Swapping residues in a minibinder for an Hsp90 activator

The target is the heat shock protein Hsp90 activator from Acidomonas methanolica.

Target sequence: MHERSATILIKAPHTVVWDALTSPSQIERYFFGTKLTTDWLIDSPMTFRGDYQGKTYEDRGTVLTFDPPTGLSYSYWSSFSGTEDLPATRLIIRYVLERFLHELNR

Starting binder: SELENAKELVTLMFSVVPENKAFLEAFEEIDESGSDLAKAIRFMINKQIKRYLALKKYAEKELEKLIKEEKEKEKKQ

Here is the predicted structure of the unmutated complex.
Amino acid sequence: MHERSATILIKAPHTVVWDALTSPSQIERYFFGTKLTTDWLIDSPMTFRGDYQGKTYEDRGTVLTFDPPTGLSYSYWSSFSGTEDLPATRLIIRYVLERFLHELNR
Amino acid sequence: SELENAKELVTLMFSVVPENKAFLEAFEEIDESGSDLAKAIRFMINKQIKRYLALKKYAEKELEKLIKEEKEKEKKQ
């Protein structure tokens, strides 16, 4: 198996979900104070900084695609991986949003 | 009303792909391997799963909050 994926249903407007996925201030609110630093420009660096068991950690990424409001991807590495941070030791993380409208009269 | 029946559902697909051969081997064994590399990959994937599950809870709660605030503004008009 070369890919791992999951799909979940979220009962909220796609703009709300997209903002929660991409907004550093919202991520900090819902994800244990994690501070995302990014400008969402292609090829720019990303960092996720937080605290785990009293230790500050920093995960790193690079923006690969950014197609609001439907999709994005980035490379990702965690200092807990036990590997050096190299392009060859990163995962590619992808999120895709699809809008379903149940019982809309259109 | 038609607006009361209009509920958005969003499917959020998360996927992860390793492109390095060493990661591919560990990735194929991820559920069964005790290697440090497989543990690192599981940790990174599990952290992302925790994030999008927390996102789901947050987004659904934000919708409830916005609906409540809109109804209170309508009462005060």

All structures and outcomes here are computed predictions, with no measured affinities behind them.

With the starting binder as the template, what does swapping its leucine 63 to arginine do?

Prediction: Predicted affinity holds steady. Arginine keeps leucine's contacts with the target's Ala12 and Pro13 and hydrogen-bonds to the Lys11 backbone, without evident benefit.

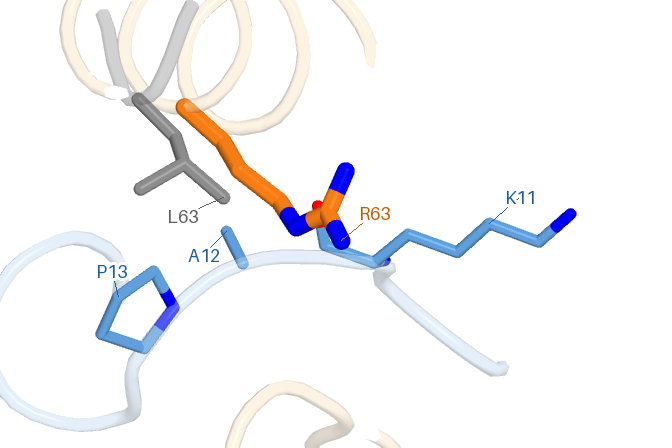
Leucine 63 (gray) to arginine (orange), with target Lys11, Ala12 and Pro13 (blue). Each close-up shows one of several predicted models, with close polar atoms joined by dashes; the description keeps to bonds found in a majority of the models.

What about phenylalanine 14 to proline, in the binder's strand?

Prediction: There is little change in predicted affinity. Proline usually disrupts strands, yet here it retains a backbone hydrogen bond to target Ala6 and contact with Tyr95, while losing Ile93.

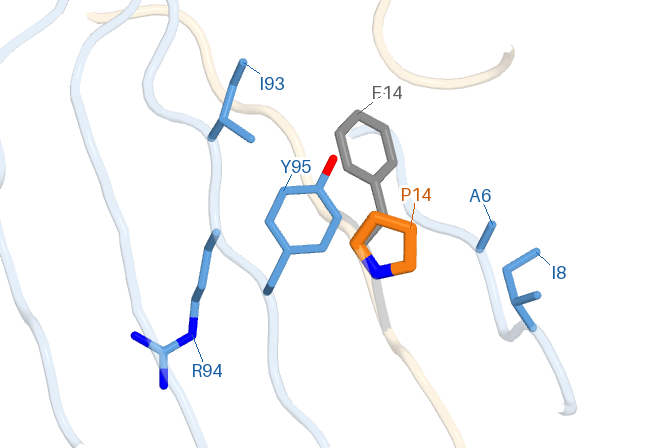
Phenylalanine 14 to proline, with target Ala6, Ile93 and Tyr95.

How does phenylalanine 43 to tyrosine fare, in the binder's second helix?

Prediction: Predicted affinity stays level. Either ring rests against target Ser78 and Phe80, and the added hydroxyl finds no target partner.

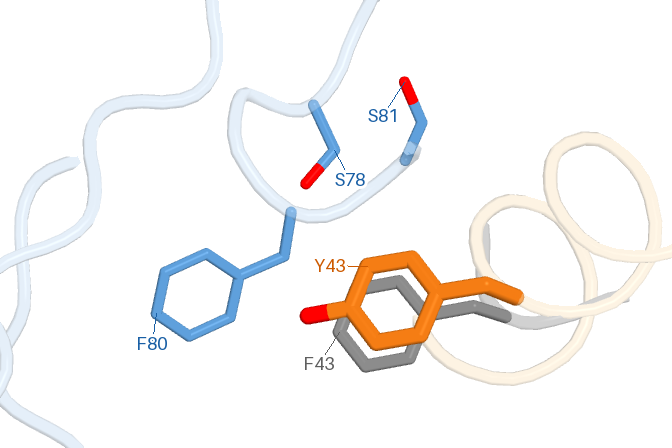
Phenylalanine 43 to tyrosine, with target Ser78 and Phe80.

And phenylalanine 14 to histidine?

Prediction: This leaves predicted affinity about the same. The smaller, more polar ring keeps the backbone bond to target Ala6 and touches Tyr95 but not Ile93, a contact that seems dispensable in this template.

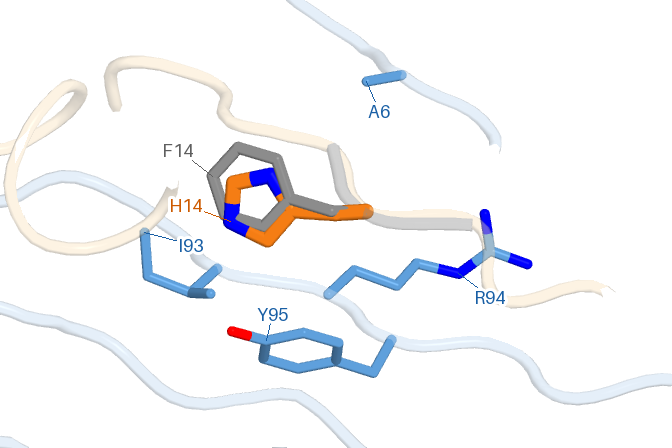
Phenylalanine 14 to histidine, with target Ala6, Ile93 and Tyr95.

What follows from serine 15 to glutamate, valine 16 to arginine and lysine 50 to valine?

Prediction: Predicted affinity falls sharply. The binder shifts, and positions 15 and 16 lose their backbone bonds to target Arg94 and Arg4. Arg16 moves to target Phe32 and Tyr52, and Val50 also meets Phe32. Disrupted strand pairing is a likely cause, though no single swap can be blamed.

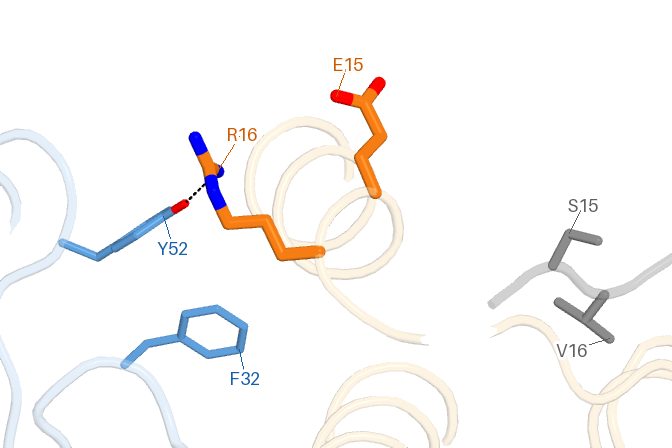
Valine 16 to arginine and serine 15 to glutamate, with target Phe32 and Tyr52 and the old binder overlaid on the new pose.

Does phenylalanine 23 to isoleucine matter, in the first helix?

Prediction: Predicted affinity hardly moves. Isoleucine gives up the ring's contacts with target Thr89, Arg90 and Leu91 and touches Ala88 instead, so an aromatic appears optional here.

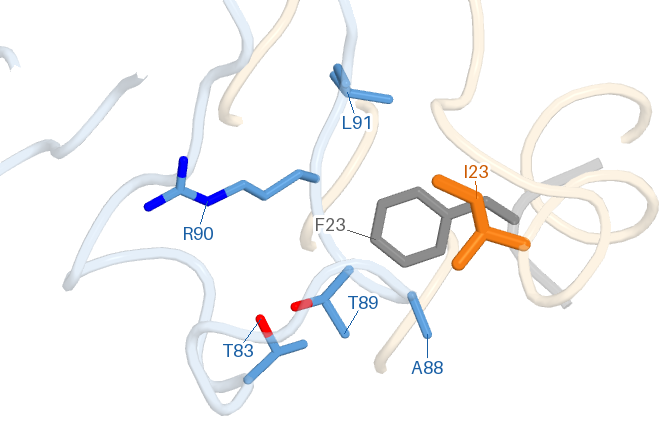
Phenylalanine 23 to isoleucine, with target Ala88, Thr89, Arg90 and Leu91.

What comes of isoleucine 30 to phenylalanine, methionine 44 to phenylalanine and lysine 56 to arginine?

Prediction: Predicted affinity falls. The binder's Phe30 gains firmer contact with target Arg4, but Phe44 loses methionine's reach to Tyr76, Trp77 and Leu91, and Arg56 drops a hydrogen bond to the target's Leu9 backbone. A rigid ring may fit worse than flexible methionine, although that swap is not isolated.

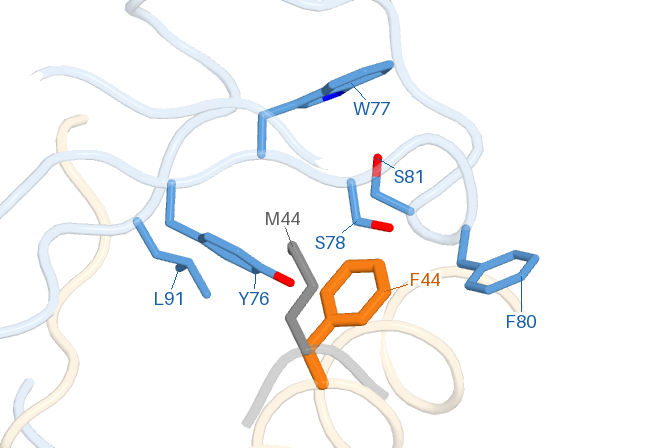
Methionine 44 to phenylalanine, with target Tyr76, Trp77, Phe80 and Leu91.

What happens with leucine 37 to serine, in the second helix?

Prediction: Predicted affinity is essentially unchanged. Leucine only grazes target Thr83 and serine makes no lasting contact, so little is lost.

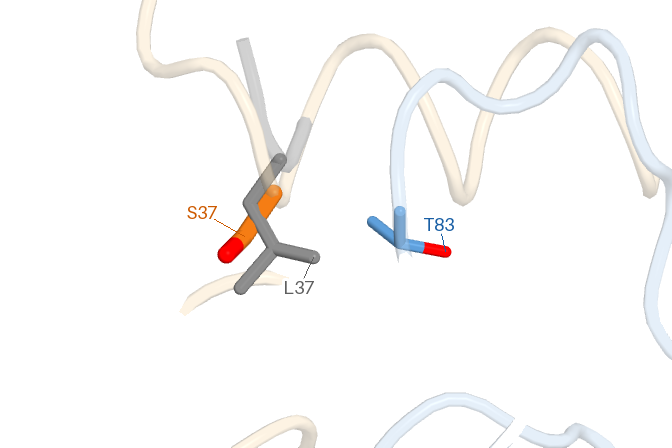
Leucine 37 to serine, with target Thr83.

How do phenylalanine 14 to valine, serine 15 to threonine and tyrosine 58 to phenylalanine combine?

Prediction: The variant matches the template in predicted affinity. Valine and threonine both suit strands and preserve the backbone bonds to target Ala6 and Arg94. Hydrogen bonds to target Glu3 and Gln26 disappear, but Phe58 still lies against Ala20, Gln26 and Tyr30.

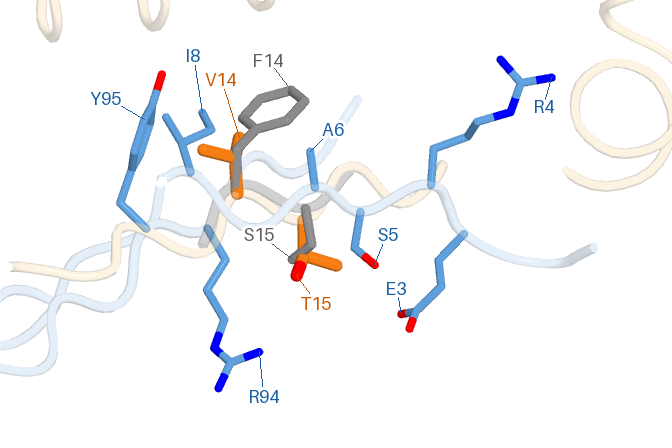
Serine 15 to threonine and phenylalanine 14 to valine, with target Glu3, Ala6, Arg94 and Tyr95.

What about asparagine 5 to isoleucine, glutamate 8 to valine and valine 10 to lysine?

Prediction: Predicted affinity stays about level. Position 5 remains free of the target, and Lys10 keeps the backbone bond to target Ile10. Val8 forfeits glutamate's bonds to target Ala12 and His14 and its salt bridge with Arg99. The contacts do not explain why this costs so little.

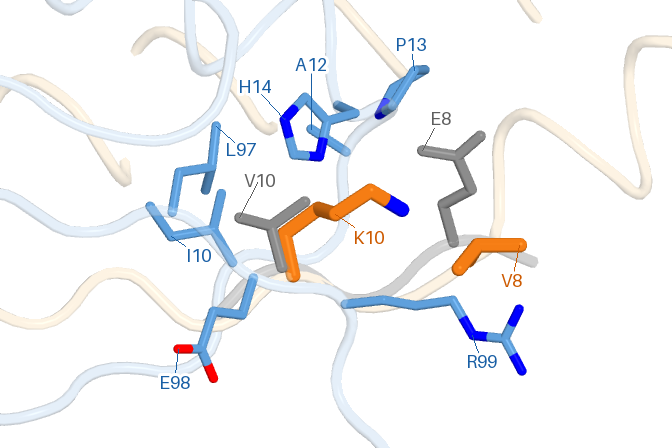
Valine 10 to lysine and glutamate 8 to valine, with target Ile10, His14 and Arg99.

What results from glutamate 8 to leucine, leucine 55 to asparagine and leucine 63 to threonine?

Prediction: Predicted affinity falls steeply, and the binder cannot be placed reliably. In the template, Leu55 nestles against target Ala20, Leu21 and Tyr30. Polar asparagine may suit that greasy patch poorly, but the other swaps could contribute.

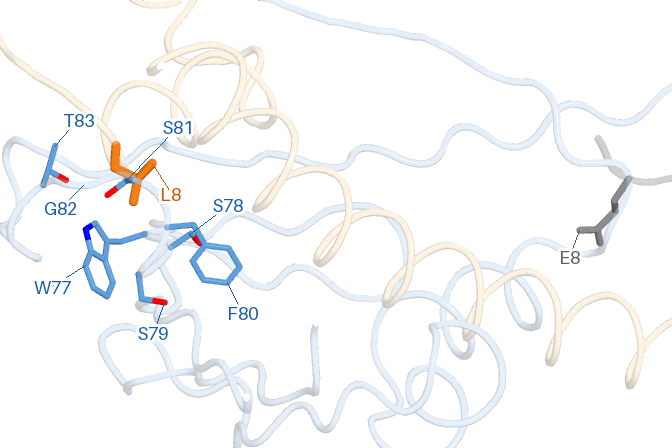
Glutamate 8 to leucine, overlaid on the template's pose, with target Trp77 through Thr83.

And glutamate 2 to aspartate, glutamate 19 to alanine and leucine 55 to glutamate?

Prediction: Predicted affinity falls heavily, leaving the binding position uncertain. The template's Glu2 has no steady partner and its Glu19 touches only target Ile92. Suspicion therefore returns to position 55, where a charge would face hydrophobic surface.

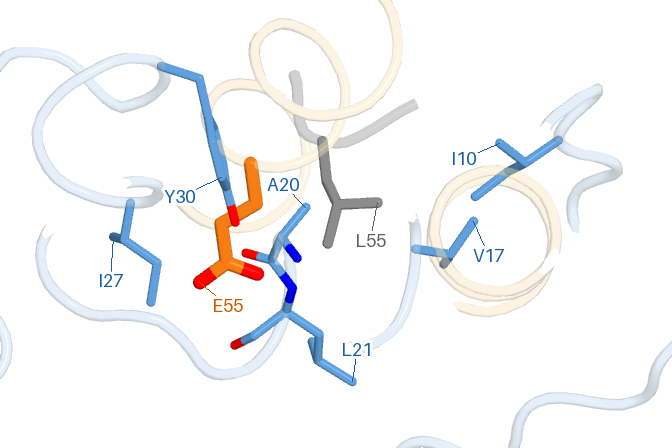
Leucine 55 to glutamate, overlaid on the template's pose, with target Ala20, Leu21 and Tyr30.

What does tyrosine 58 to tryptophan do?

Prediction: It makes little difference to predicted affinity. Tryptophan loses target Gln26 but still covers Ala20 and Tyr30, suggesting that tyrosine's hydrogen bond is expendable.

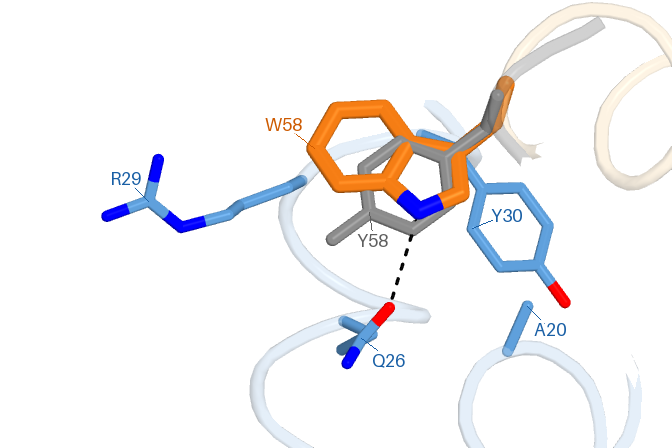
Tyrosine 58 to tryptophan, with target Ala20, Gln26 and Tyr30.

How do arginine 51 to histidine, tyrosine 58 to arginine and leucine 63 to aspartate fare?

Prediction: Predicted affinity falls a long way, with no dependable placement. The template's Arg51 hydrogen-bonds to target Tyr30, Tyr74 and the Leu21 backbone. Histidine may be too short to do so, while the other swaps put charges where a ring and a leucine meet the target. Their effects cannot be separated.

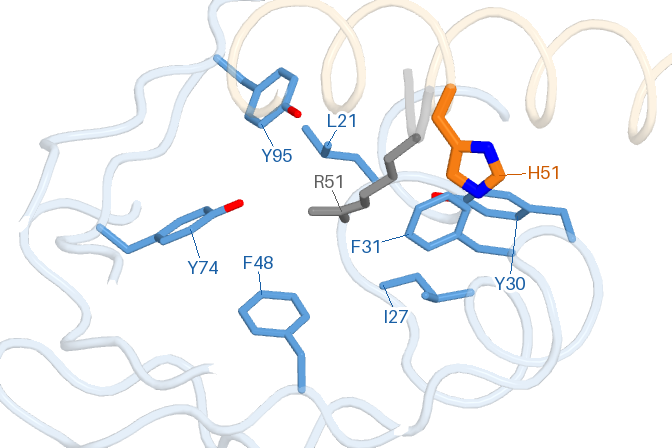
Arginine 51 to histidine, overlaid on the template's pose, with target Leu21, Tyr30 and Tyr74.

What follows from asparagine 5 to lysine, methionine 13 to lysine and arginine 51 to phenylalanine?

Prediction: Predicted affinity rises, and this variant becomes the template. Phe51 trades arginine's hydrogen bonds for contact with target Leu21, Ile27, Tyr30, Phe31 and Tyr95, a hydrophobic pocket that plausibly prefers a nonpolar ring. Lys5 reaches target Pro13, while Lys13 keeps its backbone bond to Val96 but loses side-chain contact. Credit belongs to the swaps jointly.

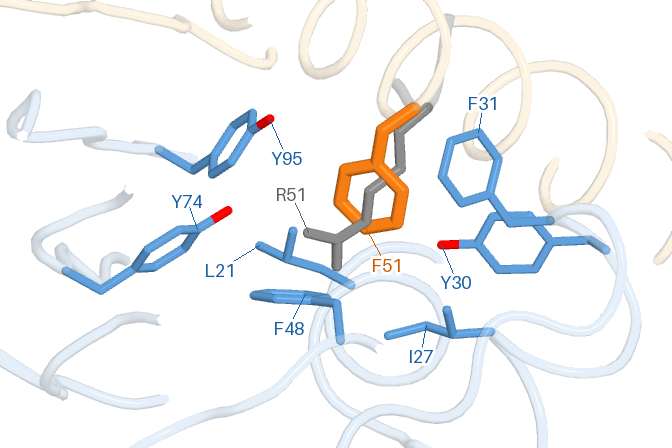
Arginine 51 to phenylalanine, with target Leu21, Ile27, Tyr30, Phe31 and Tyr95.

On this template, what does leucine 9 to lysine do?

Prediction: Predicted affinity rises, making this the new template. Leucine pairs its backbone with target Phe100, whereas lysine pairs with Glu98, forms a salt bridge to it and touches Thr7. The binder's strand slides along by two residues, bringing its Ala6 to target Ala12. The charge pairing may favor this alignment.

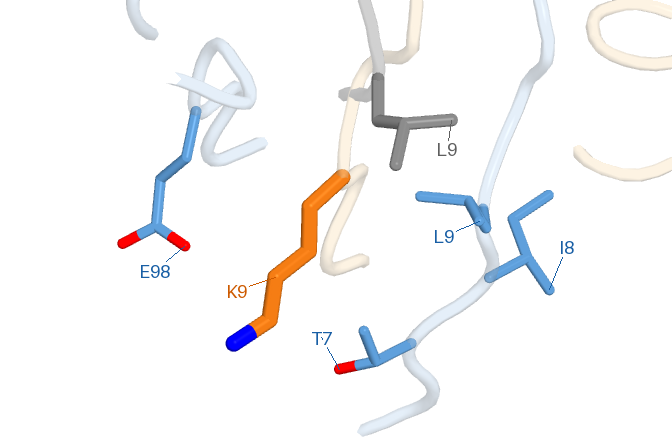
Leucine 9 to lysine, with target Thr7 and Glu98 and the old binder overlaid on the new pose.

What about phenylalanine 14 to leucine?

Prediction: Predicted affinity falls. Phenylalanine pairs with the target's Arg4 backbone and touches Ile93, while leucine sits by Ala6 and Tyr95, as the strand slips back to its earlier alignment. Position 14 tolerates swaps in the starting binder, so its ring may matter specifically in the shifted arrangement.

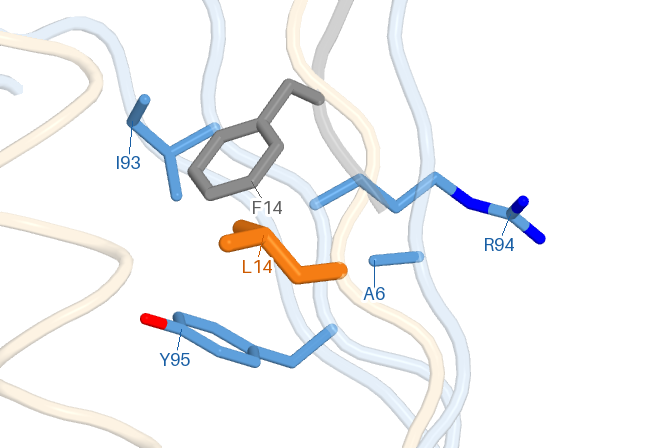
Phenylalanine 14 to leucine, with target Ala6, Ile93 and Tyr95 and the old binder overlaid on the new pose.

How do glutamate 8 to glutamine, valine 10 to threonine and lysine 50 to methionine combine?

Prediction: Predicted affinity falls with this variant. The strand slides back: Gln8 loses glutamate's hydrogen bonds to target His14 and the Glu98 backbone, and Thr10 leaves Tyr95 for His14 and Val17. Met50 keeps lysine's contact with target Phe31. The lost glutamate bonds may contribute, but no swap is isolated.

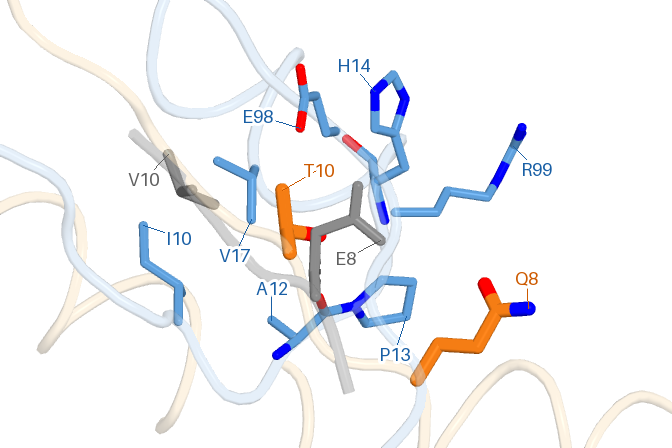
Valine 10 to threonine and glutamate 8 to glutamine, with target Ile10, His14 and Glu98 and the old binder overlaid on the new pose.

What comes of valine 10 to threonine, serine 15 to glycine and leucine 63 to threonine?

Prediction: Predicted affinity is about even, and the template stays. Thr10 hydrogen-bonds to the backbone of target Ala12 and His14, position 15 pairs with Arg94 instead of Ile92, and Thr63 keeps leucine's contacts. The strand slips back here too, so alignment alone cannot explain the outcomes.

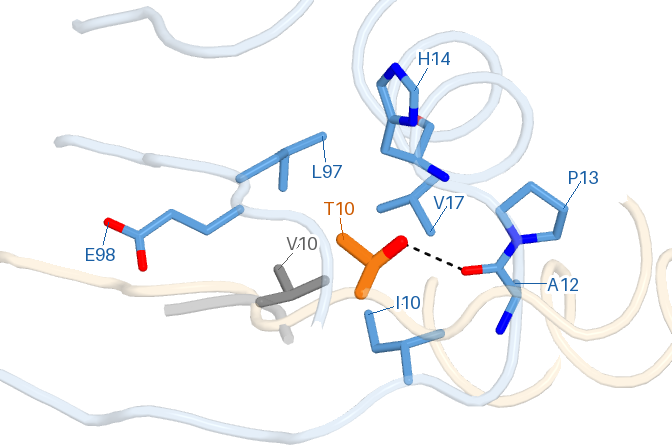
Valine 10 to threonine, with target Ile10, Ala12 and His14 and the old binder overlaid on the new pose.

The best design carries asparagine 5 to lysine, leucine 9 to lysine, methionine 13 to lysine and arginine 51 to phenylalanine. Its predicted affinity is far above the starting binder's, and its interface is modelled with confidence.

Final binder: SELEKAKEKVTLKFSVVPENKAFLEAFEEIDESGSDLAKAIRFMINKQIKFYLALKKYAEKELEKLIKEEKEKEKKQ

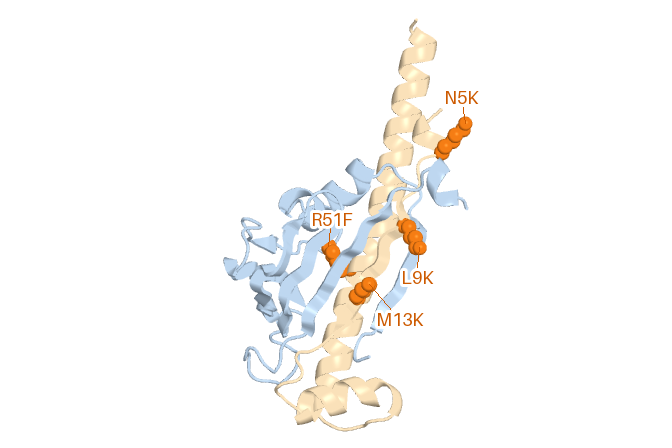
The final complex, with the target pale blue, the binder pale orange and the changed side chains as orange spheres.

What does this target want from a binder?

The predictions favor a strand, around binder positions 8 to 15, that bonds backbone to backbone with the target's strands on both sides. Within it they favor Lys9 opposite target Glu98 and, in that setting, Phe14 against target Ile93 and probably Glu8 near target His14.

On the second helix, they favor a nonpolar ring at 51, leucine at 55 and an aromatic at 58, all around target Tyr30, with flexible methionine at 44 reaching Tyr76 and Trp77. These preferences rest largely on combined swaps. Binder positions 23, 37 and 43 accept the alternatives tried, and 63 accepts arginine or threonine.

The combinations to avoid are those that put polar side chains at 55, charges at both 15 and 16, or histidine at 51 alongside charges at 58 and 63.